User: The target is a CoxG family protein from Actinomycetes, possibly a single domain of it: MTAFTASREAHAVVDAPREAIWAVLTDPPRLASLVPFLRTIEAVDEHHWRWEMSGLKVAGLDIAPTFTERMELTPPERLEFHHEPPAGVTERAGVTGWYELTALEPAADGTERTALATGLDITVELPLPGLARRTVETTMRGVIAQMGDRFAANLLRELGLPPGSAA

The starting minibinder is: SSLFADFAKAFDDGDKEALAESAEDIFDALRNGDDAADDLEKFFDDDGAHPDAFMVLILYAINGDFDFRRRR

Here is the predicted structure of the unmutated complex.
Amino acid sequence: MTAFTASREAHAVVDAPREAIWAVLTDPPRLASLVPFLRTIEAVDEHHWRWEMSGLKVAGLDIAPTFTERMELTPPERLEFHHEPPAGVTERAGVTGWYELTALEPAADGTERTALATGLDITVELPLPGLARRTVETTMRGVIAQMGDRFAANLLRELGLPPGSAA
Amino acid sequence: SSLFADFAKAFDDGDKEALAESAEDIFDALRNGDDAADDLEKFFDDDGAHPDAFMVLILYAINGDFDFRRRR
């Protein structure tokens, strides 16, 4: 098993109050409904969320890998997380990352706005030689960027905003 | 057709048995030092030709158990 890592950063201005965005990001059922390939997020104790992935859109597929993240929340402005599996449990994927929300001055028409920033490092362990690292990580970066764009679109829709409205 | 093309076709067809078999074949080829790693990026290019299929391939790998196919 070799560890492969891909990173993503994103910034946007969202036409929503900071509190509305925070409520979505910190509500496990709502957040899980917005992330591609995610079935559930369960808060398993005061500091840990367990993410259960879904394998396919096709019904009945048997794979559902999980990974556990230690969460640090600074409401309503910052959430941070890193991979922290339960003692004695092997998990072959994890994420280290953060979200940061900054309330901006409202637009001239009174519309509340928030600067949203995020940075994610996704690590997976694959049964591959280290020689494949560059190729695998390049492919991962492209796919993660596309999944991030789908999450962003889903988040806007959850907030009642038009597709592509964030800058 | 490459191993990755067979996997993507199984994904598009919704053929769960073929998908699992193709995933094992891909990881066997990659683990054994075959040149399949050079084909990975070409098939799943930076534009993500089949991003959902690649995600499923990763989910098979991190699930950590290919025995599900061998029991058939």
């Amino acid at each position: 098993m070799t560890a492969f890592t891909a990173s993503r950063e994103a910034h946007a201005v969202v036409d929503a109050p900071r509190e509305a965005i925070w409520a979505v990001l910190t509500d496990p059922p709502r957040l899980a409904s917005l992330v591609p390939f995610l079935r559930t997020i369960e808060a398993v104790d005061e500091h840990h969320w367990r993410w259960e992935m879904s394998g396919l859109k096709v019904a009945g597929l048997d794979i559902a890998p999980t990974f556990t993240e230690r969460m640090e929340l600074t409401p309503p402005e910052r959430l941070e997380f890193h991979h922290e599996p339960p003692a004695g449990v092997t998990e072959r994927a994890g994420v280290t990352g953060w979200y940061e929300l900054t309330a901006l001055e409202p637009a001239a028409d009174g519309t509340e706005r928030t600067a949203l920033a995020t940075g994610l490092d996704i690590t997976v362990e694959l049964p591959l030689p280290g020689l494949a690292r560059r190729t695998v990580e390049t492919t991962m970066r492209g796919v993660i960027a596309q999944m991030g764009d789908r999450f962003a679109a889903n988040l806007l829709r959850e907030l009642g905003l038009p597709p592509g409205s964030a800058a | 057709s490459s191993l990755f093309a067979d996997f993507a076709k199984a994904f598009d067809d919704g053929d769960k048995e073929a998908l699992a078999e193709s995933a094992e074949d891909i990881f066997d080829a990659l683990r054994n030092g075959d040149d399949a790693a050079d084909d990975l990026e070409k098939f799943f290019d930076d534009d993500g030709a089949h991003p959902d299929a690649f995600m499923v391939l990763i989910l098979y790998a991190i699930n950590g158990d290919f025995d599900f196919r061998r029991r058939r």

Where does it sit?

Expert: Binder helix 4 lies across a largely hydrophobic patch that includes target Phe37, Met53, Pro65, Val124 and Val143, with a salt bridge from binder Asp52 to target Arg150. Helix 3 follows the target helix around Thr135. All structures and binding effects here are evaluated computationally, not measured.

User: What does p.Gly14Ile/p.Tyr60Gln do?

Expert: Predicted affinity falls sharply. Binder loop residue Gly14 originally grazes target Val58, while Tyr60 in helix 4 rests on target Ile63. The mutant cannot be placed reliably. Losing either glycine's flexibility or a hydrophobic ring could be responsible.

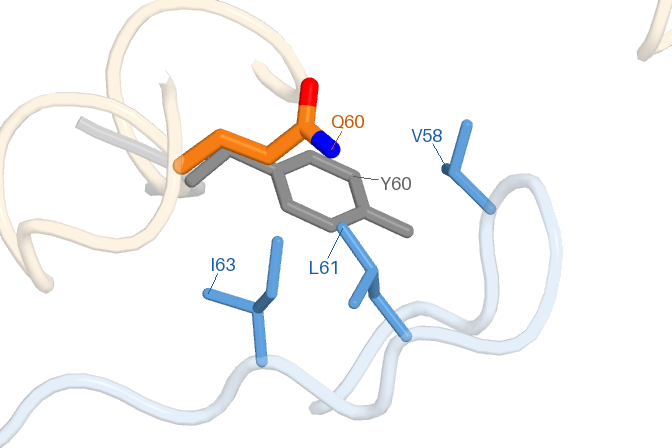
The p.Tyr60Gln replacement, old side chain gray and new orange, with target Val58, Leu61 and Ile63 in blue. Dashes in these pictures mark polar contacts in a single prediction; the text counts only contacts that most of the models share.

User: And p.Leu30Met/p.Ala37Gln?

Expert: This is a poorer predicted binder than the start. In helix 2, methionine keeps leucine's contact with target Leu128. In helix 3, glutamine trades alanine's packing against target Ala132 for hydrogen bonds to Thr135. These contacts don't explain the decline.

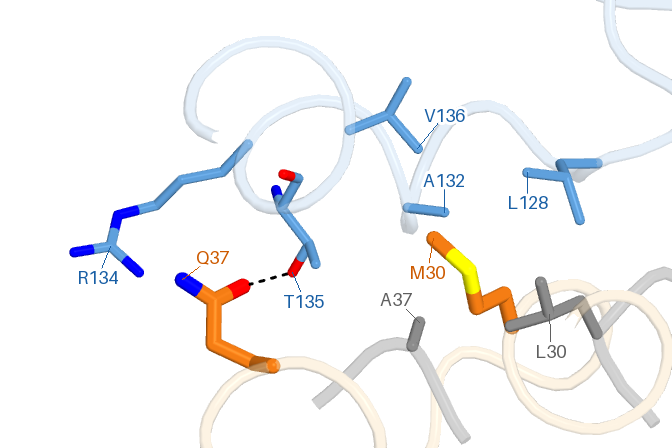
The p.Leu30Met/p.Ala37Gln replacements beside target Leu128, Ala132 and Thr135.

User: How about p.Phe44Ile/p.Ala61Ile?

Expert: It is expected to hurt. Binder residue 44 in helix 3 still meets target Thr139, and Ile61 in helix 4 presses on target Leu126 and Pro127, which alanine only skims. However, binder Phe54 loses target Met140, suggesting that the branched side chains disturb neighboring packing.

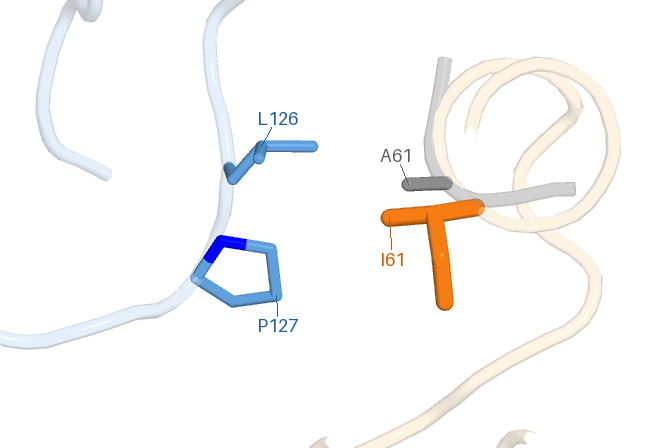
The p.Ala61Ile replacement with target Leu126 and Pro127.

User: What happens with p.Pro51Ala/p.Asn63Ser?

Expert: Predicted affinity rises, making this the best design so far. Both replacements lie in helix 4. Ala51 keeps proline's contact with target Val143 but loses Gln146, and binder residue 63 shifts from target Ile63 to Pro65. Smaller side chains may let the helix settle better, though neither can be credited alone.

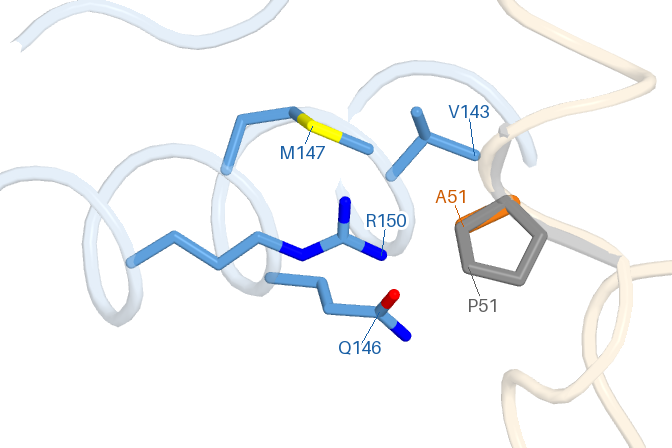
The p.Pro51Ala replacement near target Val143 and Gln146.

User: Building on that, what about p.Leu59Phe/p.Ile62Ser?

Expert: It is predicted to bind far worse. In helix 4, Phe59 retains leucine's contacts with target Met53 and Pro65, but Ser62 gives up isoleucine's packing against target Pro65 and Arg92. Binder Phe68 also loses target Pro127. Small, polar serine probably leaves hydrophobic surface uncovered.

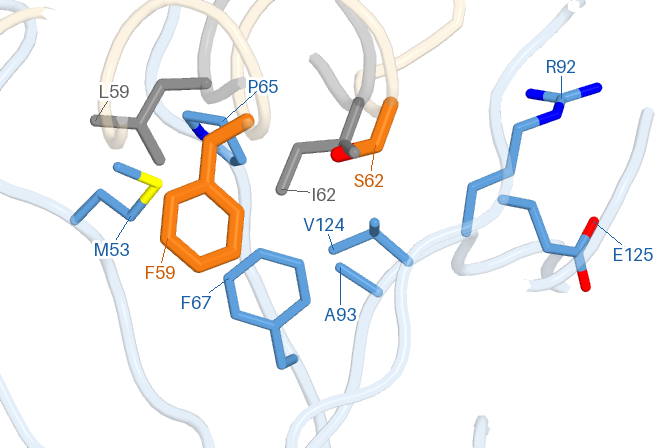
The p.Leu59Phe/p.Ile62Ser replacements among target Met53, Pro65 and Arg92.

User: And p.Ala51Met/p.Ile62Trp?

Expert: This pair is predicted to destabilize the complex greatly. Met51 reaches beyond target Val143 to Phe37, Gln146 and Arg150, while Trp62 adds target Ala93 and Val124 to Pro65 and Arg92. Yet binder Lys16 and Phe68 lose contacts, so the added bulk may shift the binder's seating.

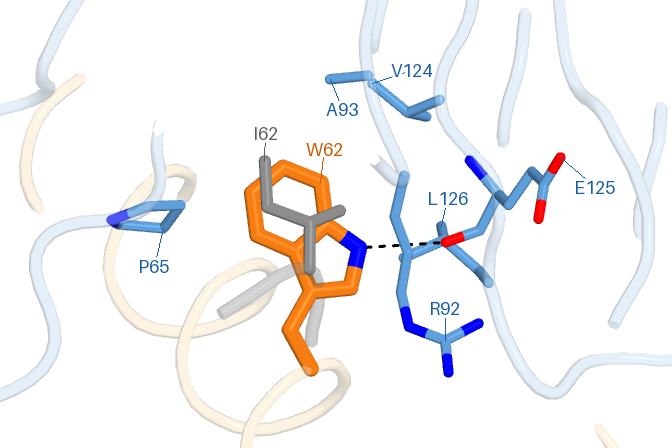
The p.Ile62Trp replacement with target Pro65, Arg92, Ala93 and Val124.

User: How does p.Phe54Gln/p.Asp65Glu fare?

Expert: It is a much poorer predicted binder, with no dependable placement. Phe54 in helix 4 normally covers target Thr139, Met140 and Val143, whereas binder loop residue Asp65 just brushes target Asp62. Losing the aromatic ring seems the likelier cause.

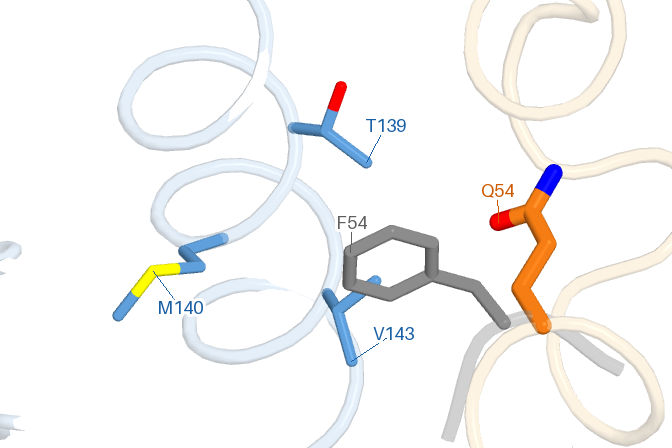
The p.Phe54Gln replacement facing target Thr139, Met140 and Val143.

User: What of p.Glu41Asp/p.Asp52Ile/p.Phe54Ser?

Expert: Predicted affinity falls steeply, and the binder's position becomes uncertain. Glu41 in helix 3 has little contact to lose. In helix 4, however, Asp52 meets target Phe37 and pairs with Arg150. Removing that charge along with the Phe54 ring plausibly costs two anchors.

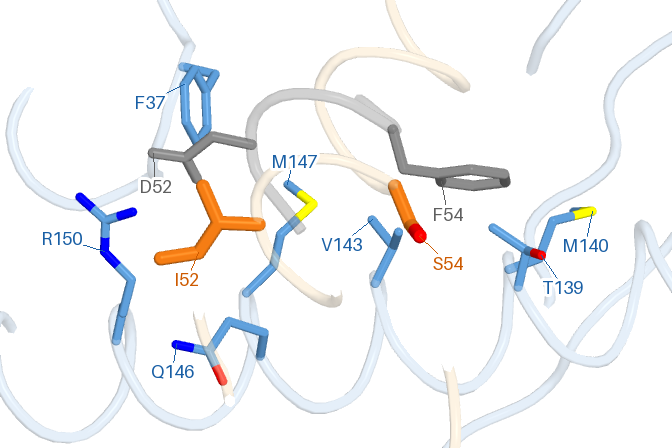
The p.Asp52Ile/p.Phe54Ser replacements near target Phe37, Met140, Val143 and Arg150.

User: What does p.Gly14Trp/p.Glu41Tyr/p.Ser63Val do?

Expert: It is expected to hurt badly. Beforehand, binder Gly14 and Glu41 hardly reach the target, and Ser63 sits against target Pro65. All three grow, so crowding is possible, but without a trustworthy modelled complex the cause stays open.

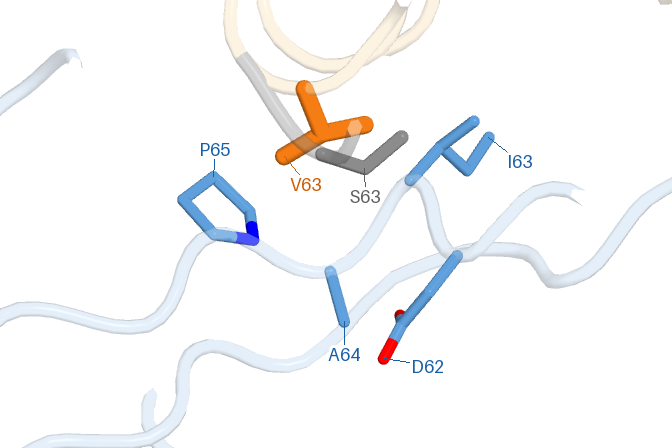
The p.Ser63Val replacement beside target Ile63 and Pro65.

User: And p.Arg31Val/p.Glu41Lys?

Expert: The mutant is predicted to bind worse. In helix 2, valine exchanges arginine's hydrogen bond to the target Pro127 backbone for packing against Leu128 and Pro129. Binder Lys41 reverses a charge and only grazes target Thr135. The contacts don't single out a cause.

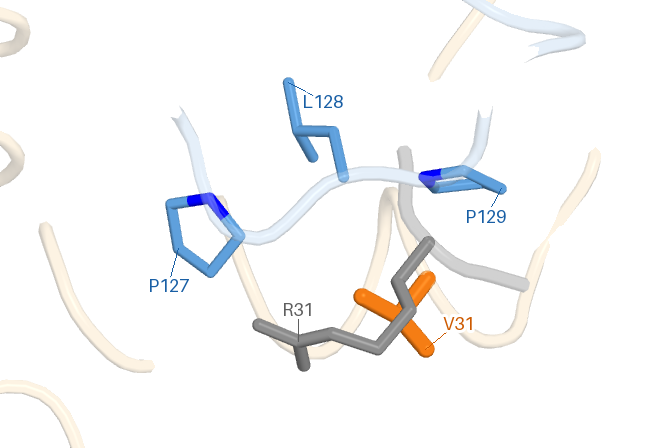
The p.Arg31Val replacement with target Pro127, Leu128 and Pro129.

User: How about p.Ala37Thr/p.Leu40Val/p.Ile58Leu?

Expert: These are predicted to stabilize the complex, and all three carry forward. In helix 3, where Ala37 simply rests on target Thr135, threonine hydrogen-bonds to it and contacts target Arg134 and Thr138. Binder residue 40 moves from target Thr135 and Val136 to Thr138 and Thr139. In helix 4, residue 58 switches from target Val124 and Leu126 to Met140 and Val143. Although binder Lys16 and Ile62 each lose a contact, the combination appears to suit the target helix's mix of hydroxyl and nonpolar groups.

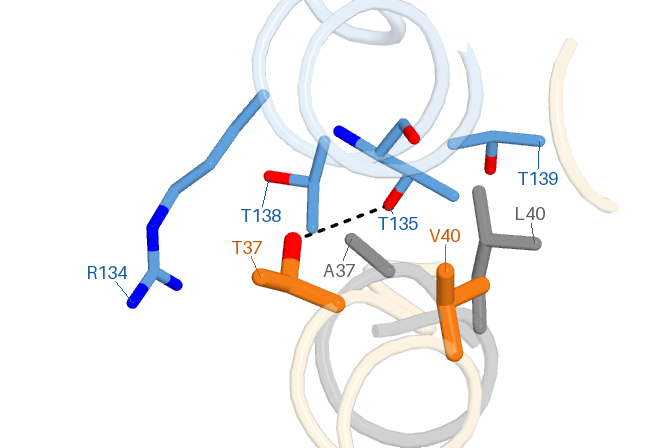
The p.Ala37Thr/p.Leu40Val replacements with target Arg134, Thr135, Thr138 and Thr139, the old binder overlaid on the new pose.

User: From there, what does p.Asp15Tyr/p.Ile62Arg do?

Expert: It is predicted to bind much worse, with no reliable arrangement. Binder loop residue Asp15 has no consistent target partner, but Ile62 lies against target Pro65 and Val124. Arginine probably suits this nonpolar spot poorly, especially near positively charged target Arg92.

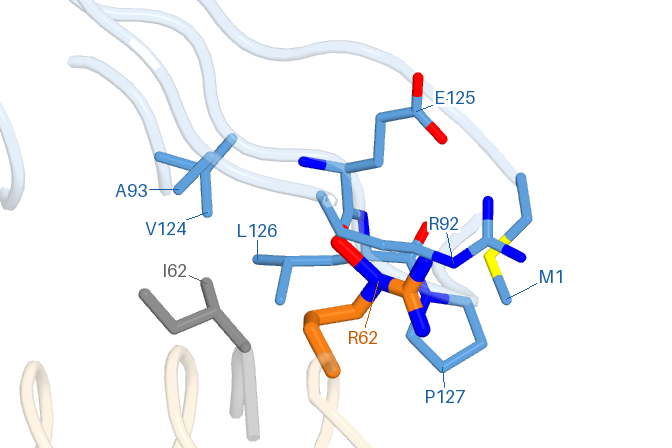
The p.Ile62Arg replacement near target Arg92, Ala93 and Val124.

User: And p.Arg31Ala/p.Tyr60Ile?

Expert: This is a better predicted binder and becomes the best design so far. Binder Arg31 by now only skims the target loop around Leu128, as does alanine. Residue 60 stays hydrophobic, leaving target Leu61 and Ile63 for Val58. Binder Phe4 gains target Thr135 and binder Ile62 gains target Phe67, while binder Phe54, Met55 and Leu59 each lose a contact. The benefit may come from this broader repacking.

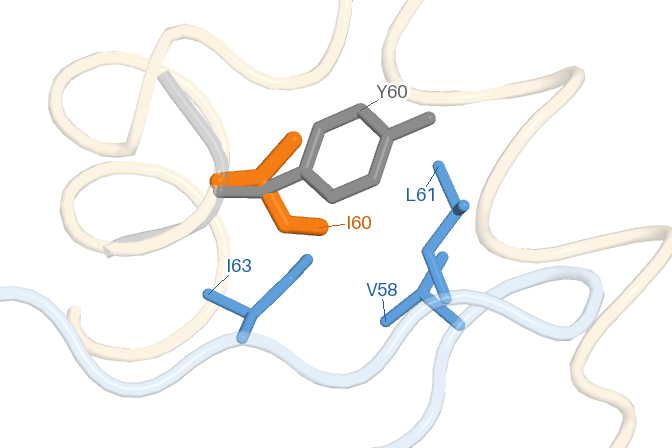
The p.Tyr60Ile replacement with target Val58, Leu61 and Ile63.

User: What about p.Ile62Lys/p.Asp65Glu?

Expert: Predicted affinity falls a long way, and no convincing complex emerges. Binder Ile62 nestles among target Pro65, Phe67, Ala93 and Val124, while binder Asp65 is peripheral. Putting lysine's charge into that hydrophobic pocket is the likelier problem.

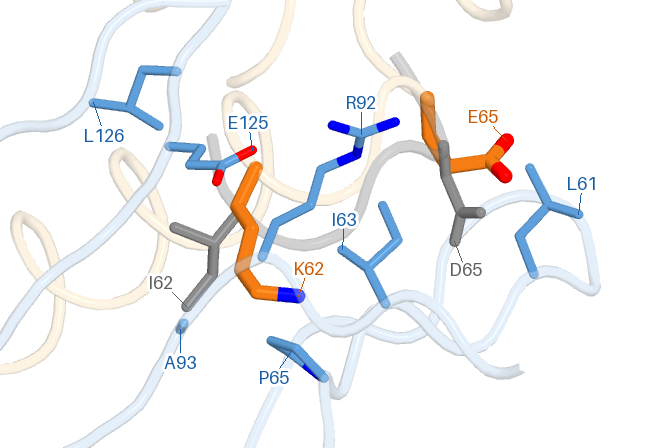
The p.Ile62Lys/p.Asp65Glu replacements among target Leu61, Ile63, Pro65 and Ala93.

User: How does p.Ala36Leu/p.Ala61Gly compare?

Expert: Predicted affinity is about the same, so neither replacement is kept. Binder loop residue 36 hydrogen-bonds to target Thr135 through its backbone, which either side chain allows. Gly61 loosens alanine's contact with target Leu126. Elsewhere, binder Phe54 regains target Thr139, perhaps offsetting losses at binder Phe4, Phe44 and Ile62.

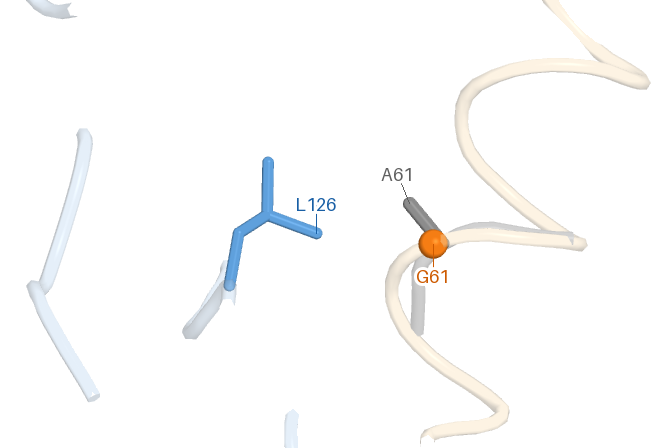
The p.Ala61Gly replacement beside target Leu126.

User: And p.Ala36Leu/p.Gly48Pro/p.Ala49Ser?

Expert: These loop replacements are expected to make little difference and are not carried forward. The backbone bond to target Thr135 persists, binder residue 48 still just brushes target Gln146, and residue 49 still lacks a steady partner. Their side chains seem to contribute little.

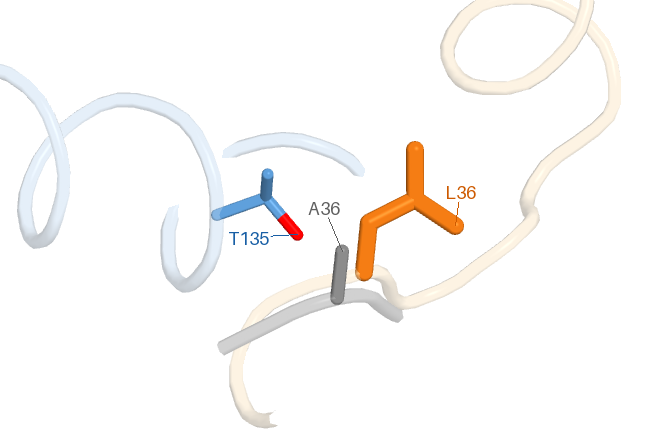
The p.Ala36Leu replacement next to target Thr135.

User: Which design is best overall?

Expert: The one carrying p.Arg31Ala/p.Ala37Thr/p.Leu40Val/p.Pro51Ala/p.Ile58Leu/p.Tyr60Ile/p.Asn63Ser, which has a confidently modelled interface and is predicted to bind far better than the start. Its sequence is: SSLFADFAKAFDDGDKEALAESAEDIFDALANGDDATDDVEKFFDDDGAHADAFMVLLLIAISGDFDFRRRR

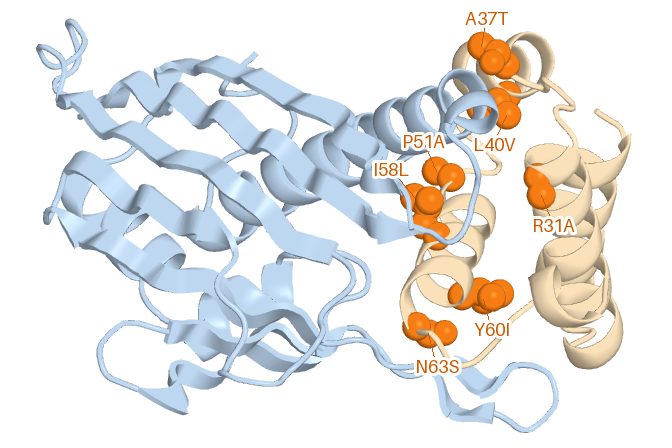
The whole final complex, target pale blue and binder pale orange, with side chains that differ from the start as orange spheres.

User: What does this target want from a binder?

Expert: Every mutant combines replacements, so individual preferences are inferences. The predictions favor a hydrophobic face on binder helix 4: Met55 against target Phe37, Leu58 against target Met140 and Val143, Leu59 against target Met53, and Ile60 against target Val58. Isoleucine at binder position 62 stands out, since mutants with serine, tryptophan, arginine or lysine there are all far poorer predicted binders.

They also favor keeping binder Phe44, Phe54 and Asp52, the last paired with target Arg150, and small residues at binder positions 51 and 63. Along helix 3, they favor Thr37 hydrogen-bonding to target Thr135, with compact Val40 nearby. They disfavor making helix 4's hydrophobic positions polar or charged, or adding bulk at its ends merely to gain contacts.